# Reshaping an antibody against a ParD family antitoxin

The target was a type II toxin-antitoxin system ParD family antitoxin from a Chloroflexota bacterium, possibly a single domain of the protein. The binder was an antibody Fv.

Target sequence: MLEQPAIKALEVIANTLVGTGRYQTQTEAIRGIAIEQVNRKISLYESRVKRFEKKHRANFEIFGKRLRGRATIRQEDEWMEWEAALAMLAAWRNAKKAIEN

Starting design: VH: EVQLQESGPSLVKPSQTLSLTCSVTGDPLTEFRWSWIRKFPGNKLEYMGYIRYDGDTGYHPSLKSRISITRDTSKNQYYLQLNSVTTEDTATYYCASSYGYVWGAGTTVTVSS VL: DIVLTQSPATLSVTPGDSVSLSCRASQSVDVYLHWYQQKSHESPRLLIKYVKTLMSGIPSRFSGSGSGTDFTLSINSVETEDFGMYFCQQLKKFPSTFGGGTKLEIK

This is the structural model for those sequences.
């Protein structure tokens, strides 16, 4: 259960966004806040994945196959960072789907 | 899929060296490193160290003076040596792929007179 | 070393209950936190990688949440095969470390 102060903070932000003209209603403002945060996270992790793809001229699967039996310590670290970014990207995309239903 | 199996003695006397073998079979998903992990009585897990495919090793600082991890790539085997054991080294010993993605069955080693 | 503190140490429940297991890190591990299950007389099994990602074959009643220092493993409607030990592991900083475990047992 969310604490009352946390709910109140969200209400304050939403009312300010309505009052400054960003949204027409509190409901639209709250949904807008949620969508903006989800999109920001998706963009963050998409950018990380795209940087790895560009750097290595491969997708994650191909990159992993290239490393089989010969990864440097730096390449091993990059593999884990790339795998984590993909995991986070999938999680935020699923959150977006849940909000947009 | 990769499979791992530990082998070695189940009883070792204090002050002796504990030697274990990890045999790897199957089609490994990733081969960055092979790890040794042990579980003490009371369910405490300790990451002991690793060896990478190129032979580079990393050891838990508390074990650094008495642990050695080696390999024989022609046999697909990885080895643990733990010198000067005491009863505090009684544990179930596991080898694992990478950081713990796949674990061996484990082998229980008792250090006792 | 990064210390992982799991609580509670023991959690006694009836099948059908929903539970949450806590793992707290002494410093941020970002999202580099995994969860393992170990049933009696078995090897540990990776349940969840990177906080939230269920491994193949793991039932959807398992879920993970958190980031940074505070993490939670949740089991929605515990089944009899879920009893056993649960460990968290951080992979942010060498040496990798494990939490002290939570024993999930039948009430």
């Amino acid at each position: 259960m969310l604490e009352q102060p946390a709910i109140k903070a969200l209400e304050v932000i939403a009312n300010t966004l309505v009052g400054t003209g960003r949204y027409q209603t509190q409901t639209e403002a709250i949904r807008g806040i949620a969508i903006e945060q989800v999109n920001r996270k998706i963009s963050l992790y998409e950018s990380r994945v795209k940087r790895f793809e560009k750097k290595h001229r491969a997708n994650f699967e191909i990159f992993g196959k290239r490393l089989r039996g010969r990864a440097t310590i730096r390449q091993e670290d990059e593999w884990m960072e790339w795998e984590a970014a993909l995991a986070m990207l999938a999680a935020w995309r699923n959150a977006k789907k849940a909000i947009e239903n | 899929e990769v499979q791992l199996q530990e082998s070695g003695p189940s009883l070792v006397k204090p002050s002796q060296t504990l030697s274990l073998t990890c045999s790897v079979t199957g089609d490994p998903l990733t081969e960055f490193r092979w790890s040794w992990i042990r579980k003490f009585p009371g369910n405490k897990l300790e990451y002991m160290g690793y060896i990478r495919y190129d032979g580079d090793t990393g050891y838990h600082p508390s074990l650094k003076s008495r642990i050695s991890i080696t390999r024989d790539t022609s046999k697909n085997q990885y080895y643990l040596q733990l010198n000067s054991v005491t009863t505090e080294d009684t544990a179930t010993y596991y080898c694992a792929s990478s950081y713990g993605y796949v674990w061996g069955a484990g082998t229980t080693v008792t250090v006792s007179s | 070393d990064i210390v992982l503190t799991q609580s509670p140490a023991t959690l006694s429940v009836t099948p059908g209950d929903s539970v949450s297991l806590s793992c707290r890190a002494s410093q941020s591990v970002d999202v580099y936190l995994h969860w393992y299950q170990q049933k009696s007389h078995e090897s540990p099994r990776l349940l969840i990688k990177y906080v939230k990602t269920l491994m193949s074959g793991i039932p959807s009643r398992f879920s993970g949440s958190g980031s940074g220092t505070d993490f939670t493993l949740s089991i929605n409607s515990v089944e009899t095969e879920d009893f056993g030990m649960y460990f968290c592991q951080q992979l942010k900083k060498f040496p990798s470390t494990f939490g002290g475990g939570t024993k999930l047992e039948i009430k």

The site ran from target Leu67 through a loop, Arg68 to Thr72, and along the helical stretch from Ile73 to Ala91. That stretch presented the acids Glu76 and Glu83 among greasy side chains such as Trp79 and Met80 and several small alanines.

Binder residues carry H: for heavy chain or L: for light chain and are numbered sequentially, not by an antibody scheme. Unprefixed residues belong to the target. Each mutant was built on the running best, initially the starting design, and compared with it. All structures and binding outcomes here are computer predictions, not measurements.

## H:Tyr53Asp/L:Tyr50Leu

H:Tyr53, in CDR-H2, lay against the target loop from Gly69 to Ala71 and hydrogen-bonded to its backbone. L:Tyr50, in CDR-L2, covered Met80, Glu83, Ala84 and Ala87 and hydrogen-bonded to Glu83.

By the model, this mutant was much less likely to bind, and it had no reliable pose. Losing either ring could have been responsible.

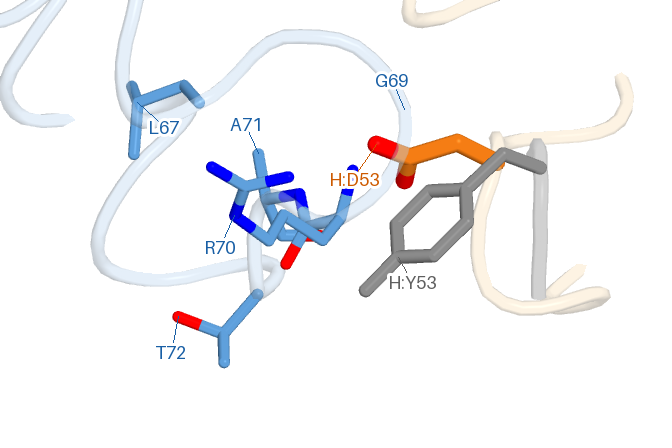
H:Tyr53Asp laid onto the earlier pose near Gly69, Arg70 and Ala71, with the old side chain gray, the new one orange and target residues blue. Each close-up shows one of several predicted models, with close polar atoms joined by dashes; the text goes by what most predictions agree on, which may be fewer bonds.

## H:Phe32Tyr/H:Tyr53Thr

H:Phe32, in CDR-H1, nestled among Leu67, Ala71, Glu76 and Trp79, while H:Tyr53 held the neighboring loop.

Binding became less likely in the model, with no clear placement of the antibody. The added hydroxyl may have suited a largely greasy patch poorly, or threonine may have been too short to reach the loop.

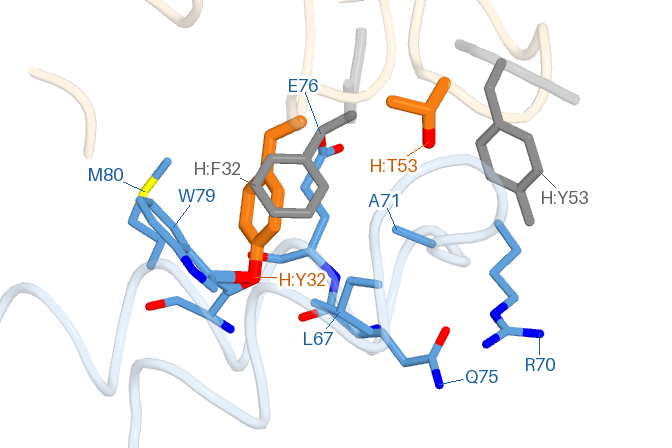
H:Phe32Tyr/H:Tyr53Thr with Leu67, Arg70, Ala71, Glu76 and Trp79.

## L:Tyr50Asp

Here L:Tyr50, which lay along the helix and bonded to Glu83, was replaced alone.

The predicted chance of binding fell sharply, and no dependable pose emerged. Aspartate probably both stripped away the ring's packing and set a negative charge beside Glu83.

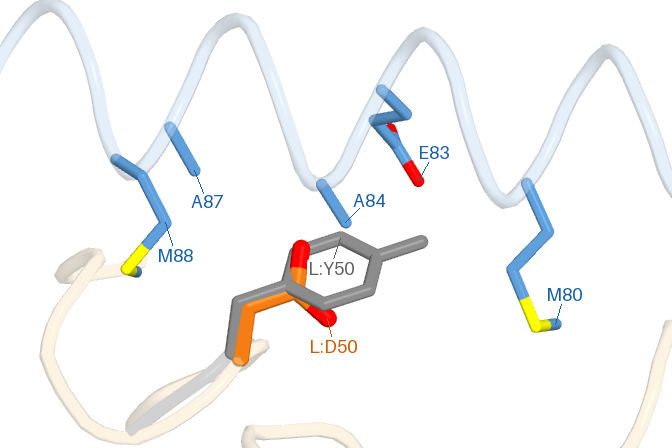
L:Tyr50Asp laid onto the earlier pose near Met80, Glu83, Ala84 and Ala87.

## L:Thr53Asn

L:Thr53, in CDR-L2, only grazed Ala87.

The model rated this mutant less likely to bind and could not place it with confidence. Asparagine lacks threonine's methyl group and may be a poorer neighbor for alanine, but so faint a contact explains little.

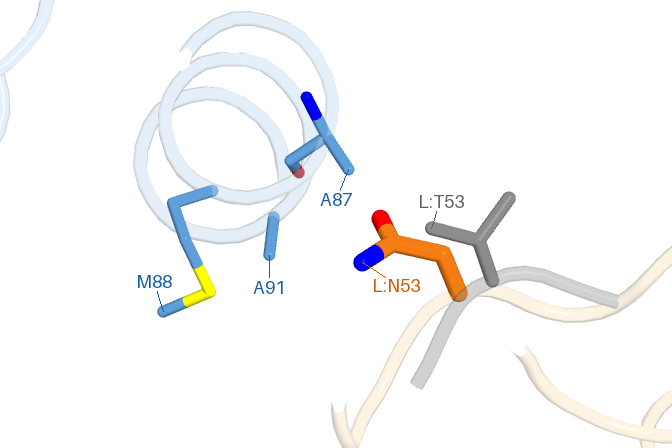
L:Thr53Asn beside Ala87, Met88 and Ala91.

## H:Glu31Gln/H:Arg33His

Of these CDR-H1 residues, H:Glu31 had no lasting contact with the target, whereas H:Arg33 formed a salt bridge with Glu76.

The pair was less likely to bind, by the model, and its pose was uncertain. Suspicion fell on the histidine, which is shorter than arginine and mostly neutral, though the replacements were not separated here.

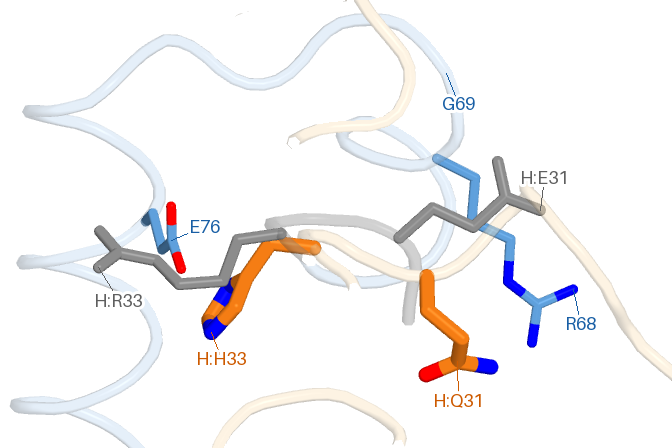
H:Glu31Gln/H:Arg33His with Arg68, Gly69 and Glu76.

## H:Asp27Tyr

H:Asp27, also in CDR-H1, made no consistent target contact at this stage.

With tyrosine there, the model found binding far less likely and gave no trustworthy pose. The starting contacts did not explain this. The aspartate may have supported the CDR's shape or offered a favorable charge near Arg68.

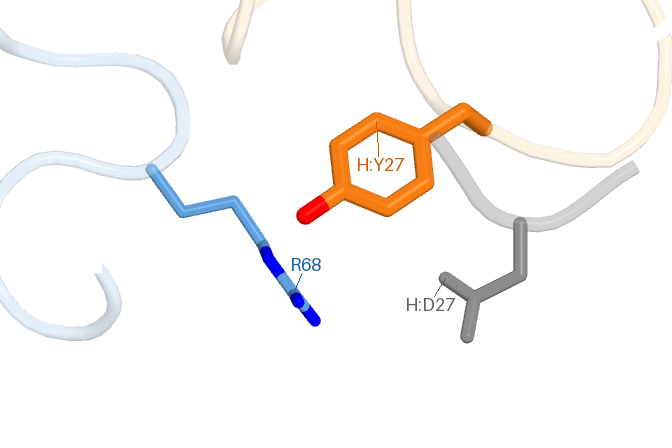
H:Asp27Tyr laid onto the earlier pose near Arg68.

## H:Phe32Leu

This replacement put an aliphatic side chain where the ring of H:Phe32 had met Leu67, Ala71, Glu76 and Trp79.

The mutant was about as likely to bind, by the model, and the running best stayed. Leucine kept those neighbors except Ala71, suggesting that hydrophobic bulk could serve here without aromaticity.

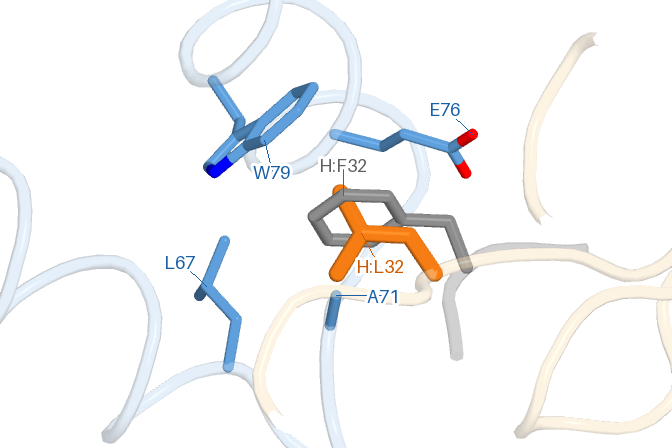
H:Phe32Leu among Leu67, Ala71, Glu76 and Trp79.

## H:Tyr101Leu/L:Tyr32Asn

H:Tyr101, in CDR-H3, hydrogen-bonded to Glu83. L:Tyr32, in CDR-L1, rested on Met80 and Ala84.

Together the replacements made predicted binding much less likely and left the pose unresolved. Leucine's side chain cannot hydrogen-bond, and asparagine offers little to a greasy surface, so either could have mattered.

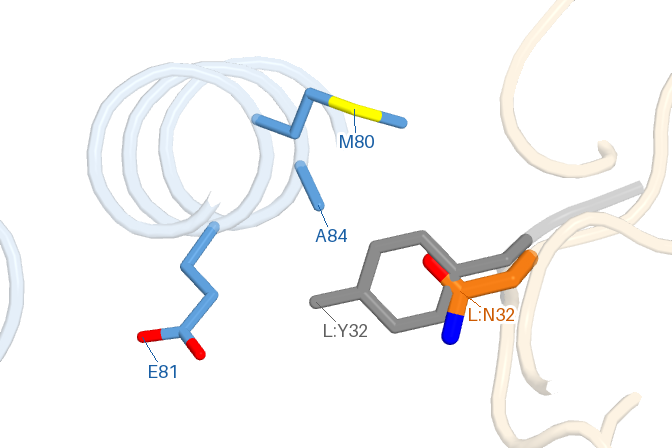
L:Tyr32Asn near Met80, Glu81 and Ala84.

## H:Arg33Phe

H:Arg33, a salt-bridge partner of Glu76, was exchanged for an uncharged ring.

The model judged the mutant far less likely to bind and found no convincing arrangement. Phenylalanine offers a carboxylate neither charge nor a hydrogen bond, which probably accounted for the drop.

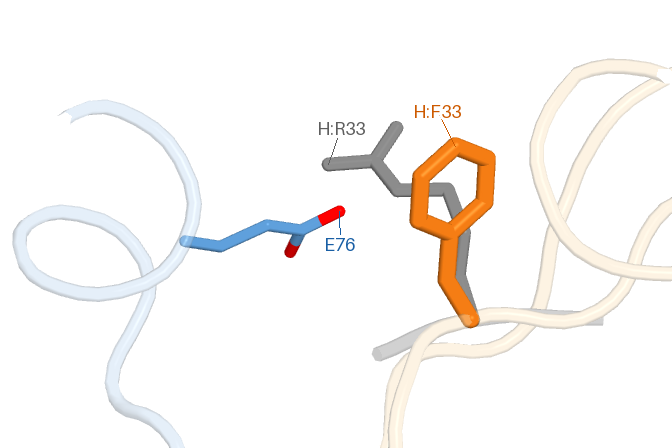
H:Arg33Phe laid onto the earlier pose near Glu76.

## L:Tyr50Val

Valine took the place of L:Tyr50, whose contacts spanned the helix from Met80 to Ala87.

Binding was much less likely, by the model, again without a reliable pose. Valine brings no negative charge, so repulsion was not needed to spoil this position. Losing the tyrosine's reach, its hydroxyl or both seemed enough.

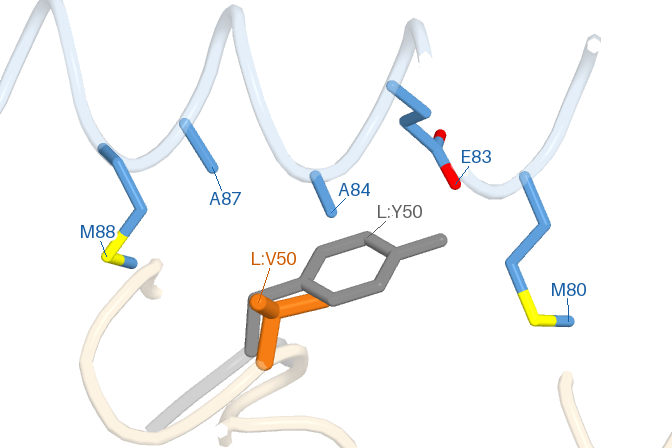
L:Tyr50Val laid onto the earlier pose near Met80, Glu83, Ala84 and Ala87.

## H:Asp56Phe

H:Asp56, in CDR-H2, just brushed Ile73.

This mutant came out less likely to bind in the model, and its placement was unclear. Although phenylalanine and isoleucine can pack well, the ring may have crowded this edge or disturbed the CDR. The contacts gave no firm answer.

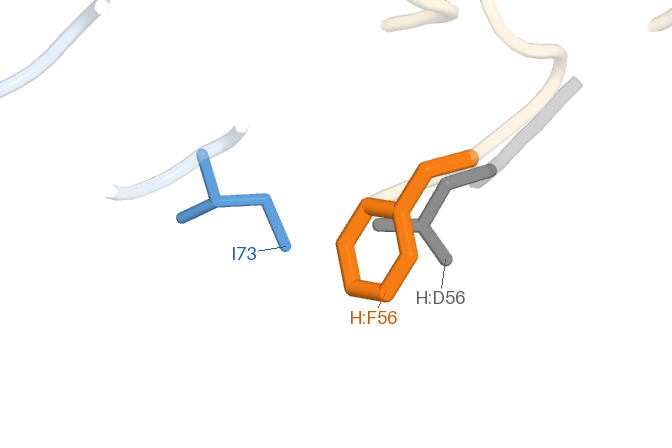
H:Asp56Phe beside Ile73.

## H:Leu29Thr/H:Glu31Val

H:Leu29, in CDR-H1, made only glancing contact with Arg68, and H:Glu31 had no regular target partner.

By the model, the mutant was more likely to bind, and it became the running best.

The contacts did not explain the gain: H:Thr29 still only skimmed Arg68, H:Val31 found no partner, and H:Tyr99 lost a hydrogen bond to Glu76. The CDR may have settled differently, or shedding a negative charge may have helped near an acidic helix. Neither replacement could be credited alone.

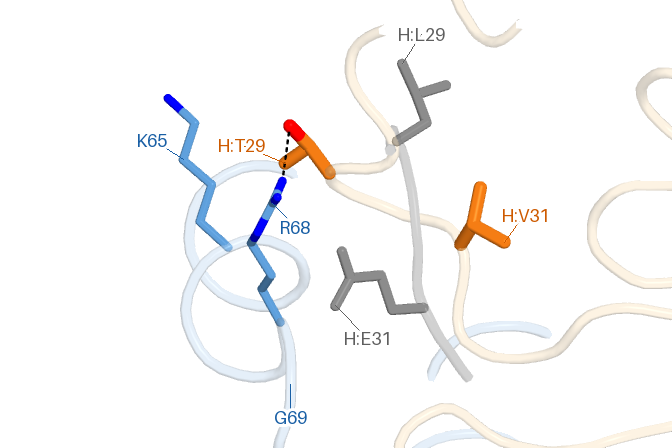
H:Leu29Thr/H:Glu31Val near Lys65, Arg68 and Gly69.

## H:Phe32Pro

On this new background, proline replaced H:Phe32 and its packing against Leu67, Ala71, Glu76 and Trp79.

The modelled likelihood of binding dropped steeply, and no credible pose remained. Unlike leucine, proline has little reach and constrains the backbone, so it probably left the patch unfilled or distorted CDR-H1.

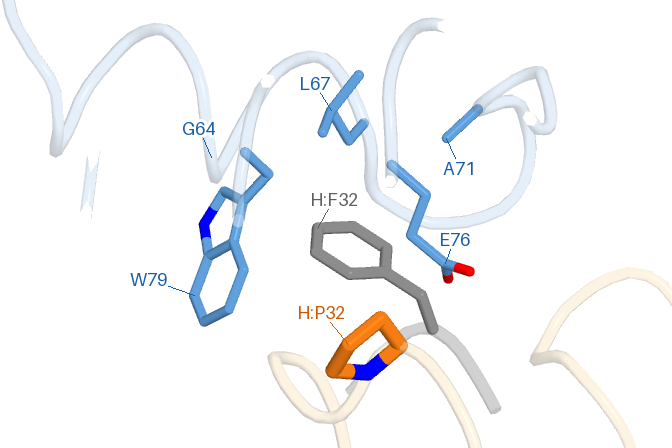
H:Phe32Pro with Leu67, Ala71, Glu76 and Trp79.

## H:Tyr101Arg

H:Tyr101 had been meeting Glu83 through a neutral hydrogen bond.

Arginine made the design more likely to bind, by the model, and was carried forward with H:Leu29Thr/H:Glu31Val. H:Arg101 formed a salt bridge with Glu83. Its long side chain can donate hydrogen bonds while adding an opposite charge, which likely suited the acid better.

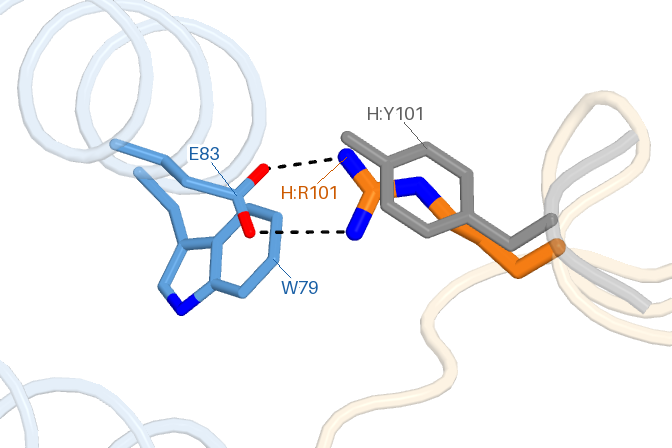
H:Tyr101Arg beside Trp79 and Glu83.

## H:Arg33His

Histidine was now tried alone in place of H:Arg33, which was still salt-bridged to Glu76.

The model considered this mutant much less likely to bind. H:His33 touched Glu76 and hydrogen-bonded to it, but the salt bridge was gone. Elsewhere, H:Thr30 lost contact with Gly64, and L:Tyr50 with Met80. Taken with the phenylalanine result, this suggested that Glu76 needed arginine's charge and reach, beyond a hydrogen bond.

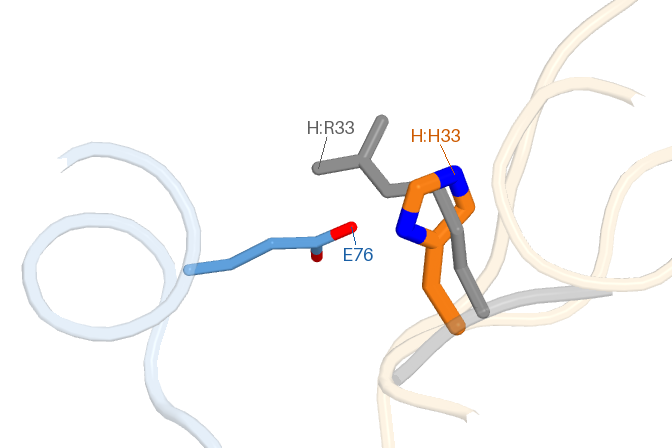
H:Arg33His next to Glu76.

## L:Tyr50Phe

This replacement removed just the hydroxyl of L:Tyr50, which bonded to Glu83 while the ring lay on the helix.

Binding became far less likely, by the model. L:Phe50 still covered Met80, Glu83, Ala84 and Ala87, and L:Thr53 even gained a hydrogen bond to the Ala87 backbone, but the bond to Glu83 vanished. The hydroxyl therefore appeared crucial, consistent with the aspartate and valine results.

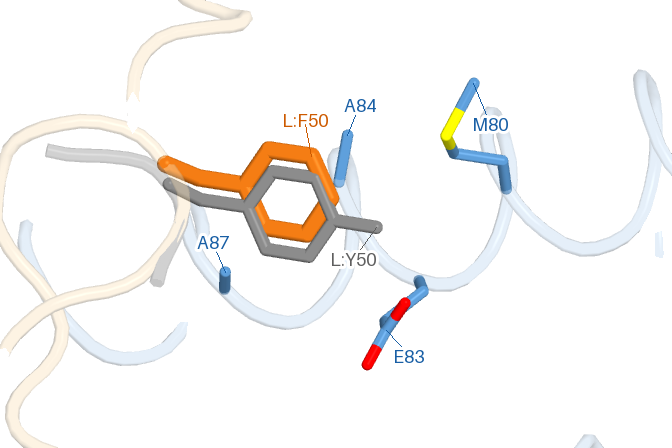
L:Tyr50Phe against Met80, Glu83, Ala84 and Ala87.

## H:Arg101His

The recently introduced H:Arg101 held Glu83 in a salt bridge.

With histidine instead, the design was less likely to bind in the model. H:His101 kept no stable target contact, and H:Thr30 slipped off Gly64. Histidine was probably too short and too weakly charged to engage Glu83.

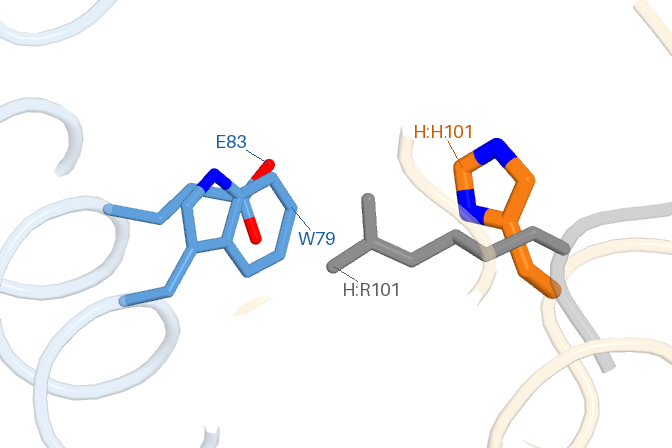
H:Arg101His near Trp79 and Glu83.

## L:Lys52Met

L:Lys52, in CDR-L2, leaned on Ala91 at the far end of the site.

The model rated the mutant more likely to bind, making it the running best. L:Met52 kept the Ala91 contact, and L:Thr53 now packed against Ala87. Methionine is long and flexible like lysine but uncharged, which plausibly fitted this nonpolar stretch better.

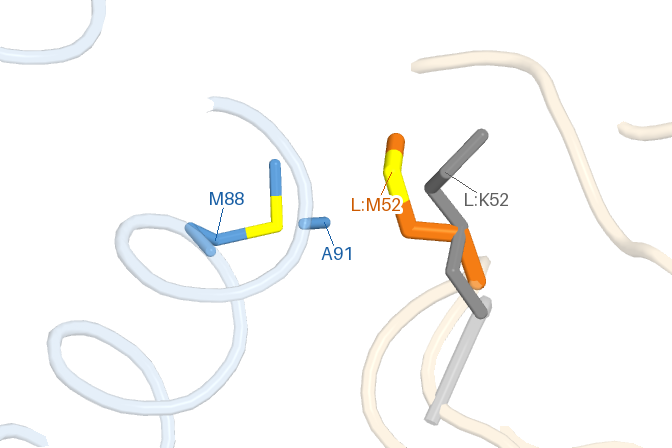
L:Lys52Met beside Met88 and Ala91.

## The resulting design

The overall best carried H:Leu29Thr/H:Glu31Val/H:Tyr101Arg/L:Lys52Met. By the model, it was far more likely to bind than the starting design, although confidence in its interface was only moderate.

Final design: VH: EVQLQESGPSLVKPSQTLSLTCSVTGDPTTVFRWSWIRKFPGNKLEYMGYIRYDGDTGYHPSLKSRISITRDTSKNQYYLQLNSVTTEDTATYYCASSYGRVWGAGTTVTVSS VL: DIVLTQSPATLSVTPGDSVSLSCRASQSVDVYLHWYQQKSHESPRLLIKYVMTLMSGIPSRFSGSGSGTDFTLSINSVETEDFGMYFCQQLKKFPSTFGGGTKLEIK

In this structure Arg68 formed a salt bridge with H:Asp27 and a hydrogen bond with H:Thr29, while H:Thr30 rested on Trp79. The Arg68 pairing offered a possible, belated explanation for the H:Asp27Tyr result.

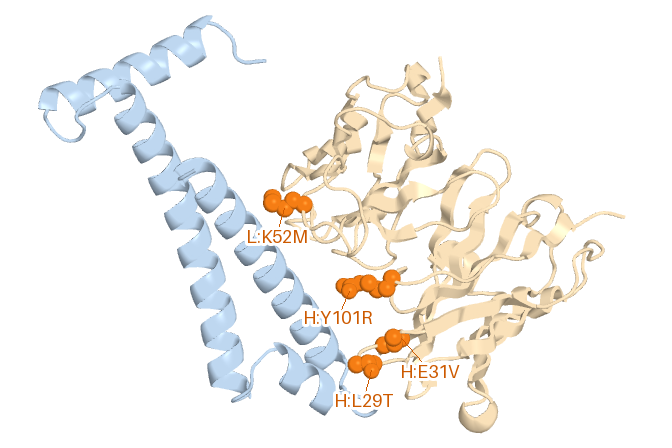
The whole final complex, with the target pale blue, the binder pale orange and side chains that differ from the start as orange spheres.

## What this target wants from a binder

The predictions favored long, positively charged partners for the target's acids: H:Arg33 for Glu76 and H:Arg101 for Glu83. Histidine matched arginine at neither position. Glu83 also called for the hydroxyl of L:Tyr50, where even phenylalanine was costly. H:Arg52 and the framework residue L:Lys49 made further salt bridges to Glu76 and Glu83, respectively, but were never varied.

On the nonpolar surfaces, the model preferred phenylalanine or leucine at H:32, against Leu67 and Trp79, and methionine over lysine at L:52, against Ala91. H:Tyr99, L:Tyr32 and L:Leu91 surrounded Met80, and H:Tyr53 held the loop backbone, though none was tested alone. Near Arg68, the predictions supported keeping H:Asp27 and adopting H:Thr29 and H:Val31 as a pair.

The choices to avoid, by these predictions, were losing the charge at H:33, losing the tyrosine at L:50, proline at H:32, tyrosine at H:27, phenylalanine at H:56 and asparagine at L:53. Those last three positions had little or no target contact when changed, so a lightly engaged residue was not necessarily free to replace.